A protein that is to bind this site has to cover a broad, oily surface dotted with polar groups. The target is an AbiEi family antitoxin from a type IV toxin-antitoxin system in Gammaproteobacteria, possibly just one domain of it. Its site combines aromatic and aliphatic side chains on helices with loops whose backbone offers hydrogen bonds.

Target sequence: MSRGLGAIHIWIEHYRTVLRPKLGGIRLVAPGDWREIPLTPNDYWGGEVAADELTRYLQPYELQLFTFEPLQKKLALLKAKPDPAGRLWLVPAFWGKGLDININAKALLAVAELLASSDSRNKEVAELINEQYLHLKILPETRV

The starting design was an 89-residue helical minibinder: MSEEEKEEIIEIILEIAKKHGLDLKDAEKAAKIFIKMLEEEDGEIDVEKFFRELERMQKEGLIKSQPIQFALLFMFAILKLEKREREKQ

In silico complex, binder last:
């Protein structure tokens, strides 16, 4: 029963190369202080913010906000300008509505997003999250 | 793979799907494809092929869920299967 079991890094690679580009959403000019963004119970931080929440090791710069709210409603509330190069990525949540993301789900989403970046500090944080929460044998390389 | 092993894998996948609020009928269909591919590929999953099959099923109306909704599900399933395999050693 070891069939495909070394595959988690392949699933993370598939996320990075295939699924992540299909997530959709809209990129926005980030507000001055992301901590002041009004969240609802339908909003979830991913990426670097989630990594900071799990480890306290990273100062978030790229912001990934998942939401189950209609994006037009969130855009109006945020009063943020769309910008394809923007640091705030407002993303439709792709998992089931109404279930709390547990700590391990949050860790996995954070690792997958950190490894999608080219920042070597994000690889270090992904390894820390893996050591603390996931315990995977293999992590994919970040882009260099 | 034995029918008992297949049922155990499906049970793990459905347990995770329930915790994440996913459509259980669609999750079961995805789990059966996952197992079929495990058998056909001698334990190696072609993840791209797996998601292409889910996309085909959605386009044909066989599942209503967006295939990306299952990405987290199957990553968790792989984690649990890897842990189970380590415990056998």
């Amino acid at each position: 029963m070891s069939r495909g079991l070394g595959a988690i890094h392949i699933w993370i690679e598939h996320y990075r190369t295939v699924l992540r580009p299909k997530l959709g959403g809209i990129r926005l000019v980030a507000p001055g202080d992301w901590r002041e963004i009004p969240l609802t119970p339908n909003d979830y931080w991913g990426g670097e913010v989630a990594a900071d929440e799990l480890t306290r090791y990273l100062q978030p710069y790229e912001l990934q906000l998942f939401t189950f709210e209609p994006l037009q409603k969130k855009l109006a509330l945020l009063k943020a300008k769309p910008d394809p190069a923007g640091r705030l990525w407002l993303v439709p949540a792709f998992w089931g509505k109404g279930l709390d993301i547990n700590i391990n789900a949050k860790a996995l989403l954070a690792v997958a997003e950190l490894l999608a970046s080219s920042d070597s500090r994000n690889k270090e944080v992904a390894e820390l999250i893996n050591e603390q929460y996931l315990h995977l044998k293999i992590l994919p390389e970040t882009r260099v | 793979m034995s029918e008992e092993e297949k049922e155990e894998i499906i049970e793990i996948i459905l347990e995770i799907a329930k915790k994440h609020g996913l459509d259980l009928k669609d999750a079961e269909k995805a789990a059966k494809i996952f197992i079929k591919m495990l058998e056909e590929e001698d334990g190696e999953i072609d993840v791209e092929k797996f998601f292409r099959e889910l996309e085909r099923m959605q386009k044909e109306g066989l599942i209503k869920s967006q295939p990306i909704q299952f990405a987290l599900l199957f990553m968790f399933a792989i984690l649990k299967l890897e842990k189970r395999e380590r415990e056998k050693q």

At the outset, the binder's helices 2, 3 and 4 gathered around the target's W11, while helix 4 ran on past the target's F94 and L108. Every structure and binding effect here comes from a prediction model, so each is a plausible estimate and none is a measurement.

## Variant 1

F50L + R84S was predicted to impair binding. The binder's F50, on helix 3, had rested against the target's W11, whereas R84 had no consistent partner. Losing an aromatic neighbor for the tryptophan may have mattered, but the model could not place this variant reliably.

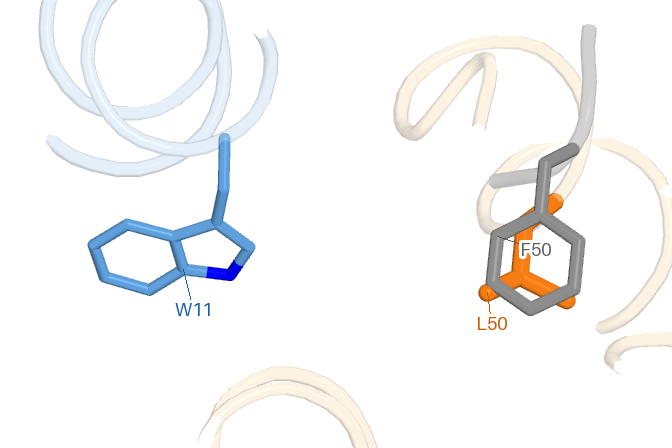
F50L beside the target's W11, with the old side chain in gray, the new one in orange and target residues in blue. These views use one predicted model apiece and draw its polar contacts as dashes; a bond that most other predictions lack is treated as absent in the text.

## Variant 2

With F51Y + L81N, computed binding went down. The binder's F51 had touched the target's W11, H14 and L19, and its L81 had covered the target's L5. Both changes added polarity at hydrophobic contacts, though no dependable pose emerged to show which was responsible.

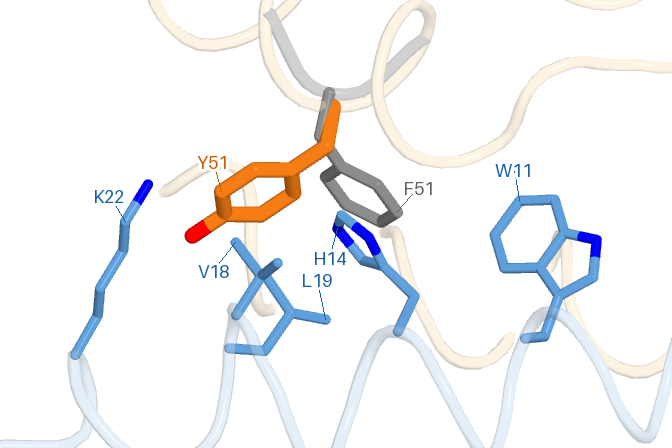
F51Y, laid onto the earlier design's pose, with the target's W11, H14, V18, L19 and K22.

## Variant 3

K19F + I68R + F74E was less likely to bind, by the model, and its pose was uncertain. On helix 4, I68 had nestled against the target's L19, L23 and F94, and F74 against W11. Burying charges there would presumably be costly. The binder's K19 had only grazed the target's L99.

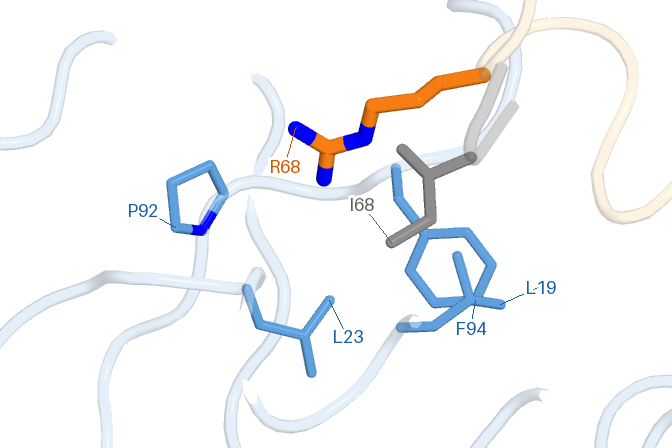
I68R with the target's L19, L23, P92 and F94.

## Variant 4

V47P was predicted to bind far more tightly and became the running best. On helix 3, the proline kept valine's contacts with the target's W11 and H14 and added I10. The binder's M75 also reached the target's Y15. Proline often suits the beginning of a helix, so it may have steadied the backbone while supplying a compact nonpolar ring.

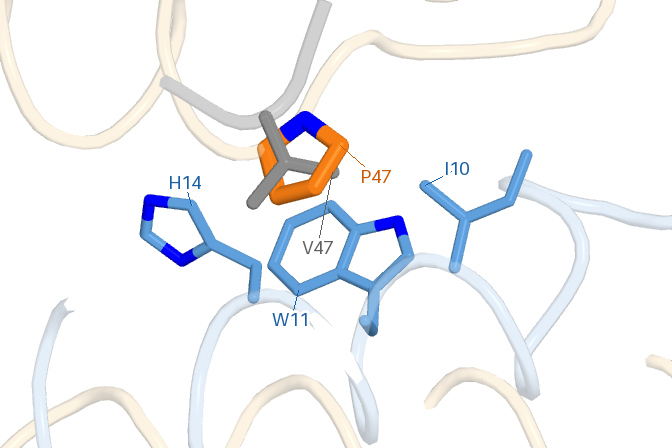
V47P with the target's I10, W11 and H14.

## Variant 5

The predicted effect of I45T + L72Q + E82K was strongly negative, leaving no trustworthy pose. The binder's I45 had lain against the target's W11, L72 against W95, A105 and L109, and E82 against L5 and I8. Two hydrophobic residues turned polar and a charge was reversed, and any of these could have hurt.

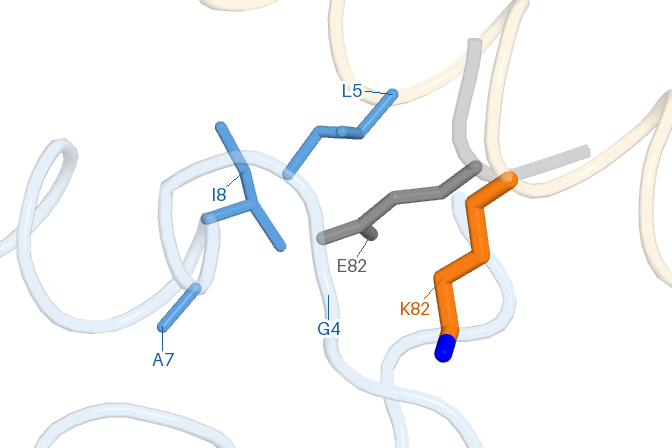
E82K, laid onto the earlier design's pose, with the target's G4, L5, A7 and I8.

## Variant 6

L38G + D42E + F50L was predicted to bind more weakly. Glycine on helix 2 gave up most of leucine's contact with the target's L5, although the binder's F34 and I45 picked up that residue. E42 lost aspartate's faint touch on the target's R3. L50 still met the target's W11, but with a smaller, nonaromatic surface.

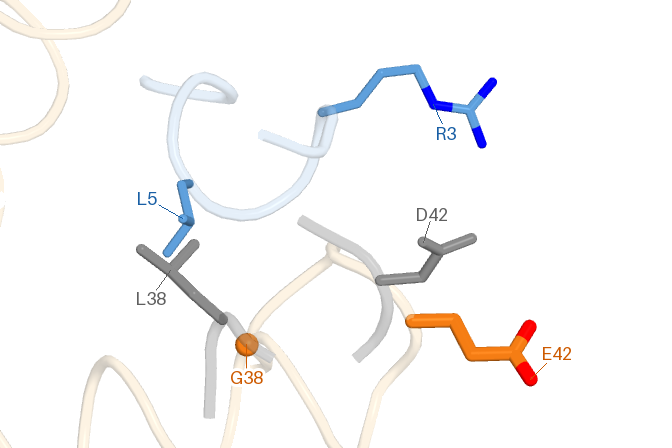
L38G and D42E with the target's R3 and L5.

## Variant 7

Computed binding fell sharply with H20W + L72Y + L79R, and the binder shifted on the target. Leucine 79 had fitted against the target's I8 and L108, while arginine scarcely reached I8, suggesting a poor home for a charge. Y72 kept the target's L109 but traded W95 and A105 for Y15 and F94. The binder's W20, like the histidine before it, only skimmed the surface.

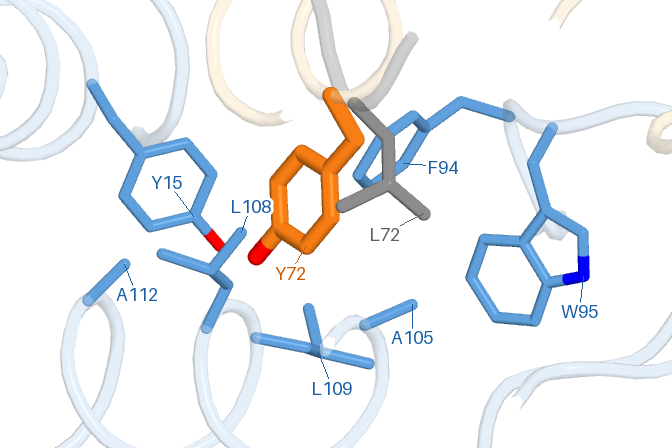
L72Y with the target's Y15, F94, W95, A105, L108, L109 and A112.

## Variant 8

F51Y + F74W was much less likely to bind, by the model. Both original phenylalanines had bordered the target's W11. Larger rings may have crowded that area, but without a reliable pose this remained a guess.

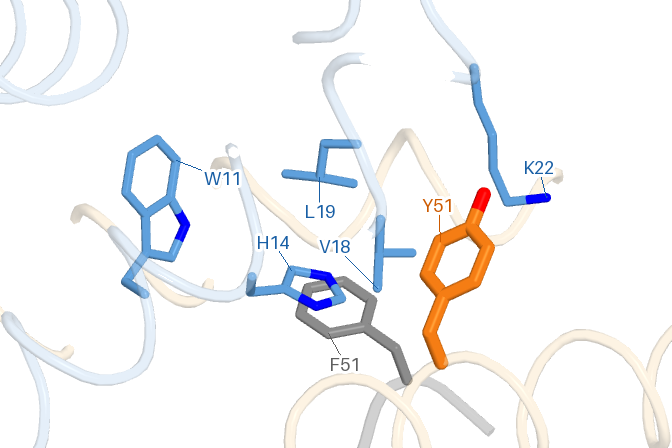
F51Y with the target's W11, H14, V18, L19 and K22.

## Variant 9

H20Y + L38K + F51Y was predicted to improve binding, and all three changes were carried forward. Where histidine on helix 1 had brushed a target loop, Y20 packed against the target's W95 and I101, formed a backbone-to-backbone hydrogen bond with G96 and bonded to the backbone of N102. Tyrosine's ring and hydroxyl plausibly suited this mixed surface.

K38 retained the target's L5 and added G4. Y51 left the target's W11 and H14 to lie on L19 and K22. No change could claim sole credit, but F51Y, present in two earlier setbacks, was evidently tolerable in this company.

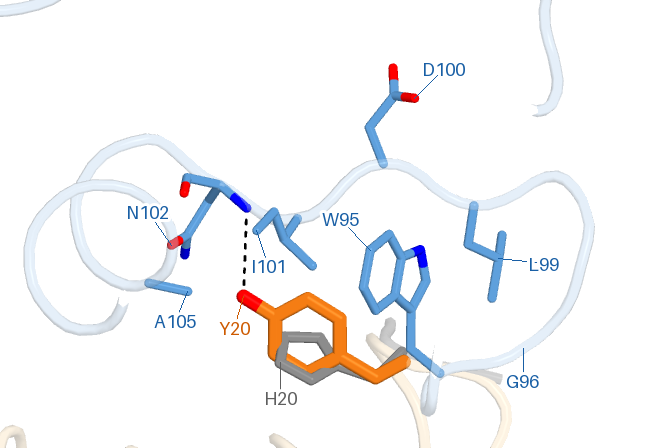
H20Y with the target's W95, G96, L99, D100, I101, N102 and A105.

## Variant 10

P47V was predicted to bind far more weakly. The proline had contacted the target's I10, W11 and H14, and with valine restored the model no longer settled on a pose. This lone reversal confirmed the predicted importance of proline here.

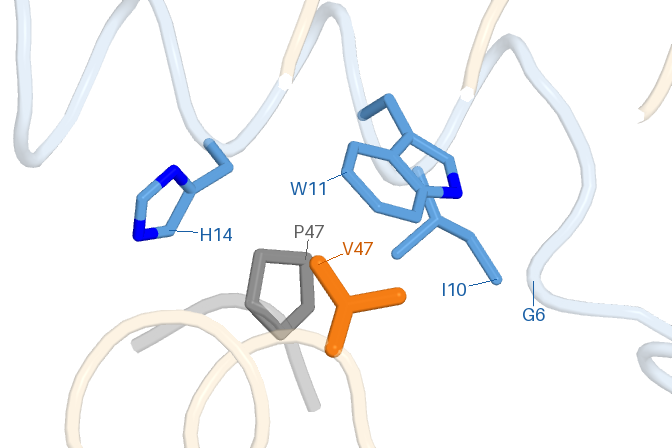
P47V with the target's G6, I10, W11 and H14.

## Variant 11

Computed binding went up with I45V + I78V, the new running best. Both valines stayed on the target's W11, and V78 on helix 4 kept I8 and added A7. The binder's Y51 gained the target's V18, though Y20 lost its bond to the target's N102. Trimming the two side chains may have let the surfaces sit closer.

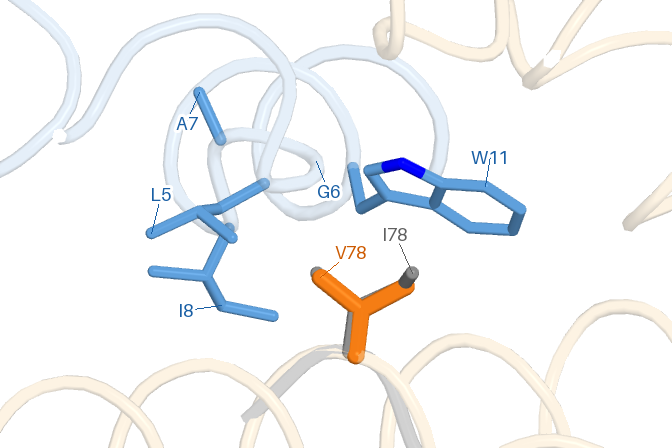
I78V with the target's L5, G6, A7, I8 and W11.

## Variant 12

P47V + Y51E was predicted to impair binding severely. E51 formed a salt bridge with the target's K22 and kept L19, but surrendered tyrosine's contacts with H14 and V18. V47 exchanged the target's I10 for L19, and the binder's V45 and F50 both came off the target's W11. Since P47V had already been damaging alone, the glutamate's share was unclear.

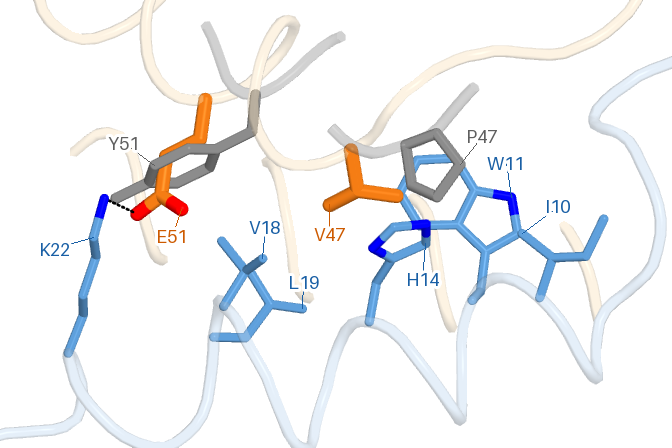
Y51E and P47V with the target's I10, W11, H14, V18, L19 and K22.

## Variant 13

F74I + L79M + R86S left predicted binding about the same and was not kept. I74 still touched the target's W11. M79 held on to the target's L108 and swapped L134 for N104 and L136. S86 lost arginine's hydrogen bonds to the backbone of the target's L134 and H135, while the binder's K83 gained one to L134. Gains and losses may have cancelled.

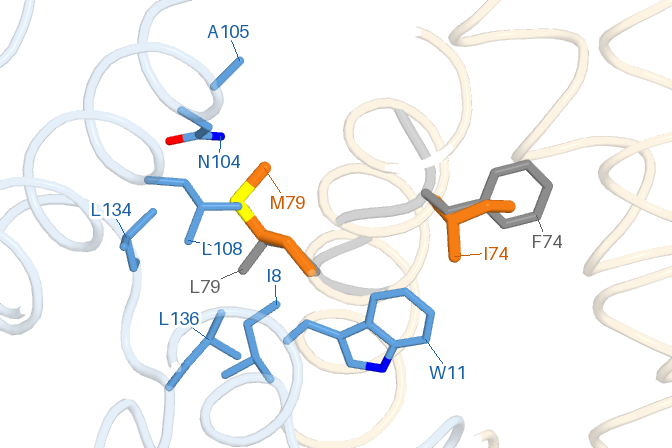
L79M and F74I with the target's I8, W11, N104, A105, L108, L134 and L136.

## Variant 14

For F50L + R86Y, the predicted effect was negative. L50 remained on the target's W11, and Y86 replaced arginine's backbone hydrogen bonds with packing against the target's K137. Every variant carrying F50L had now fared worse, which hinted that the aromatic ring mattered, although that change was never made alone.

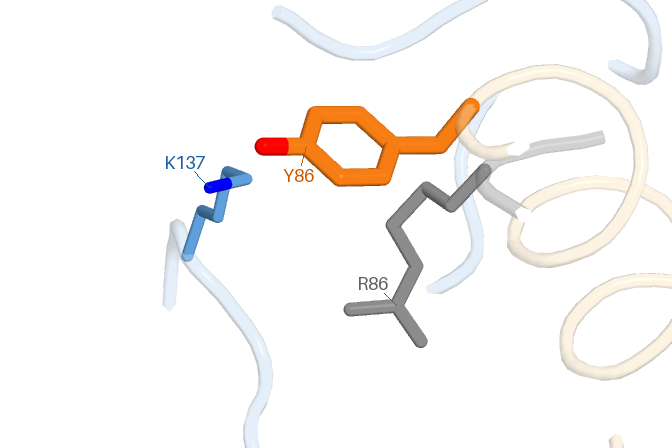
R86Y with the target's K137, the old binder laid onto the new pose.

## Variant 15

E44Q made no real difference to computed binding, so the running best stood. This loop glutamate had lightly touched the target's G4, A7 and I10, and glutamine settled against I10. The charge seemed to matter little here.

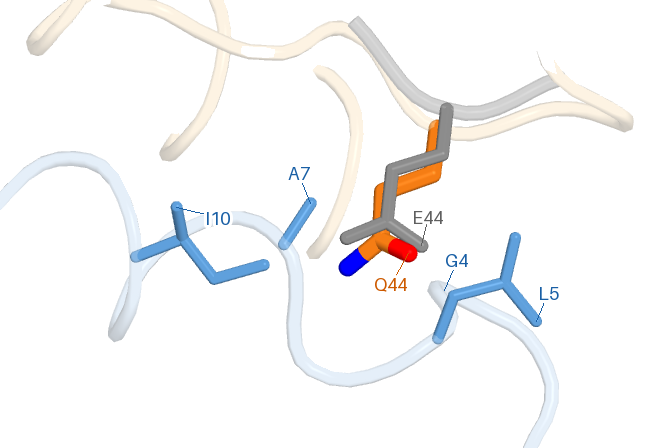
E44Q with the target's G4, L5, A7 and I10.

## Variant 16

E48D + L79F was predicted to bind more tightly and took over as the running best. Glutamate on helix 3 had hardly reached the target's H14, but the shorter D48 hydrogen-bonded to it. F79 kept leucine's contacts with the target's L108 and L134 and extended to I8, N104 and L136. The broad ring probably filled this largely hydrophobic hollow better, though either change could have driven the gain.

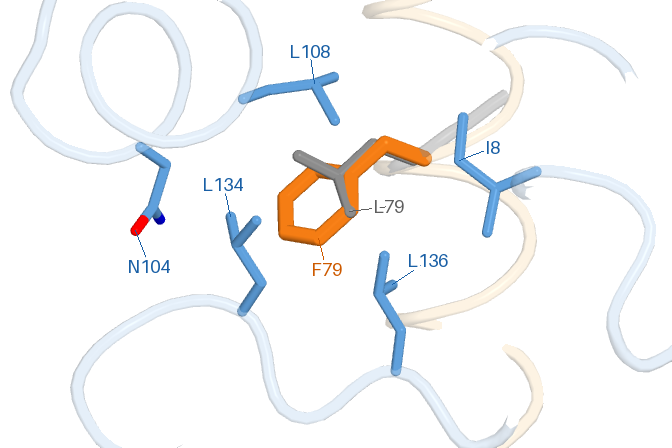
L79F with the target's I8, N104, L108, L134 and L136.

## Variant 17

With R86Y alone, predicted binding held level and the change was not adopted. Tyrosine lay against the target's L5 and K137, and the binder's K83 took over arginine's hydrogen bond to the backbone of the target's L134. This cast further suspicion on F50L in variant 14, although the surrounding design had since changed.

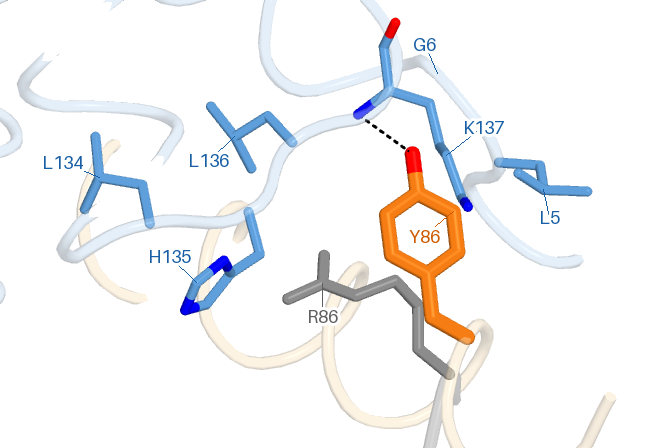
R86Y with the target's L5, G6, L134, H135, L136 and K137.

## Variant 18

E44M + L72M + V78E was less likely to bind, by the model. M72 preserved leucine's contacts with the target's Y15, L19 and F94. M44 traded a hydrogen bond to the backbone of the target's S2 for packing on A7 and I10. E78 hydrogen-bonded to the target's W11 but lost I8, and a charge in so oily a spot may have cost more than that bond repaid.

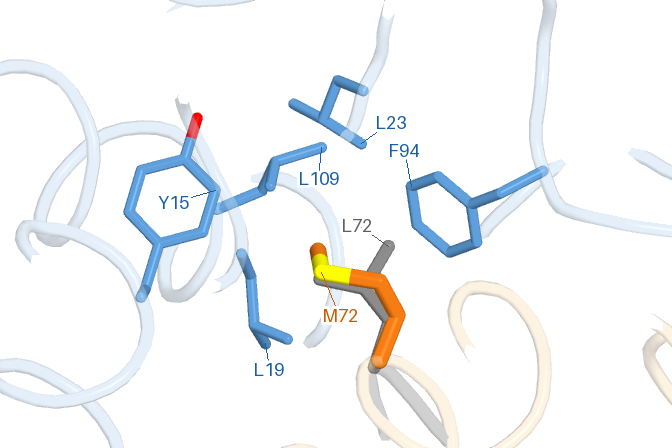
L72M with the target's Y15, L19, L23, F94 and L109.

## Variant 19

R86D had essentially no predicted effect and was set aside. Aspartate made a salt bridge with the target's K137, and the binder's K83 again replaced arginine at the backbone of the target's L134. The binder's E82 lost contacts with the target's G6 and A7. This end of helix 4 appeared to accept either charge.

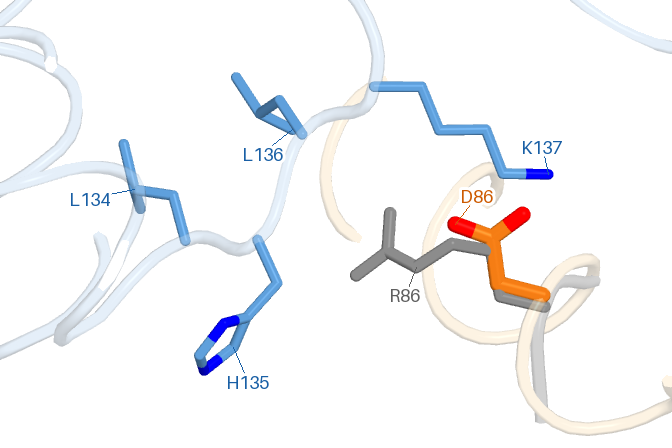
R86D with the target's L134, H135, L136 and K137.

## What this target wants

The best design was variant 16, carrying H20Y + L38K + I45V + V47P + E48D + F51Y + I78V + L79F. It was predicted to bind far more tightly than the starting design, with a confidently modelled interface.

Final sequence: MSEEEKEEIIEIILEIAKKYGLDLKDAEKAAKIFIKMKEEEDGEVDPDKFYRELERMQKEGLIKSQPIQFALLFMFAVFKLEKREREKQ

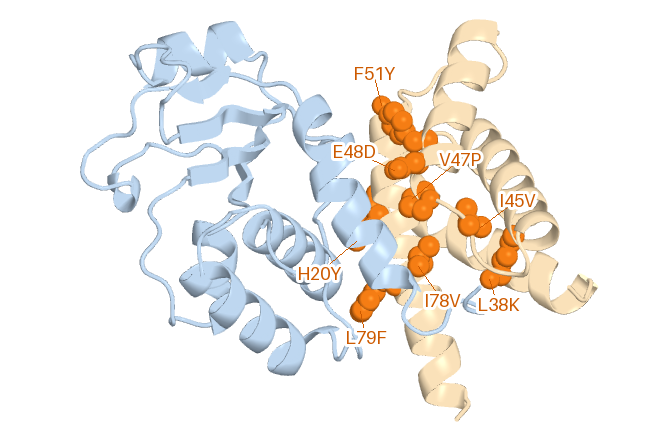
The final complex, with the target in pale blue, the binder in pale orange and side chains that differ from the start as orange spheres.

The predictions favored a close nonpolar collar around the target's W11, built from the binder's F34, V45, P47, F50, F74, M75 and V78. Proline at 47 had the clearest support, having been tested alone in both directions. Small branched residues at 45 and 78 did well together, and phenylalanine looked preferable to leucine at 50.

Along helix 4, the model favored hydrophobic side chains: I68 and L72 on the target's L19, F76 near F94 and L109, and F79 between I8 and L108. Toward the rim, it favored combinations that included Y20 by the target's W95, Y51 by V18 and K22, and D48 bonded to H14. Binder positions 44 and 86 offered more freedom.

The predictions argued against valine at binder position 47 and, less directly, against charges at 68, 74, 78 and 79, all tried only alongside other changes. A new salt bridge or hydrogen bond did not rescue the variants that gave up hydrophobic packing around the target's W11.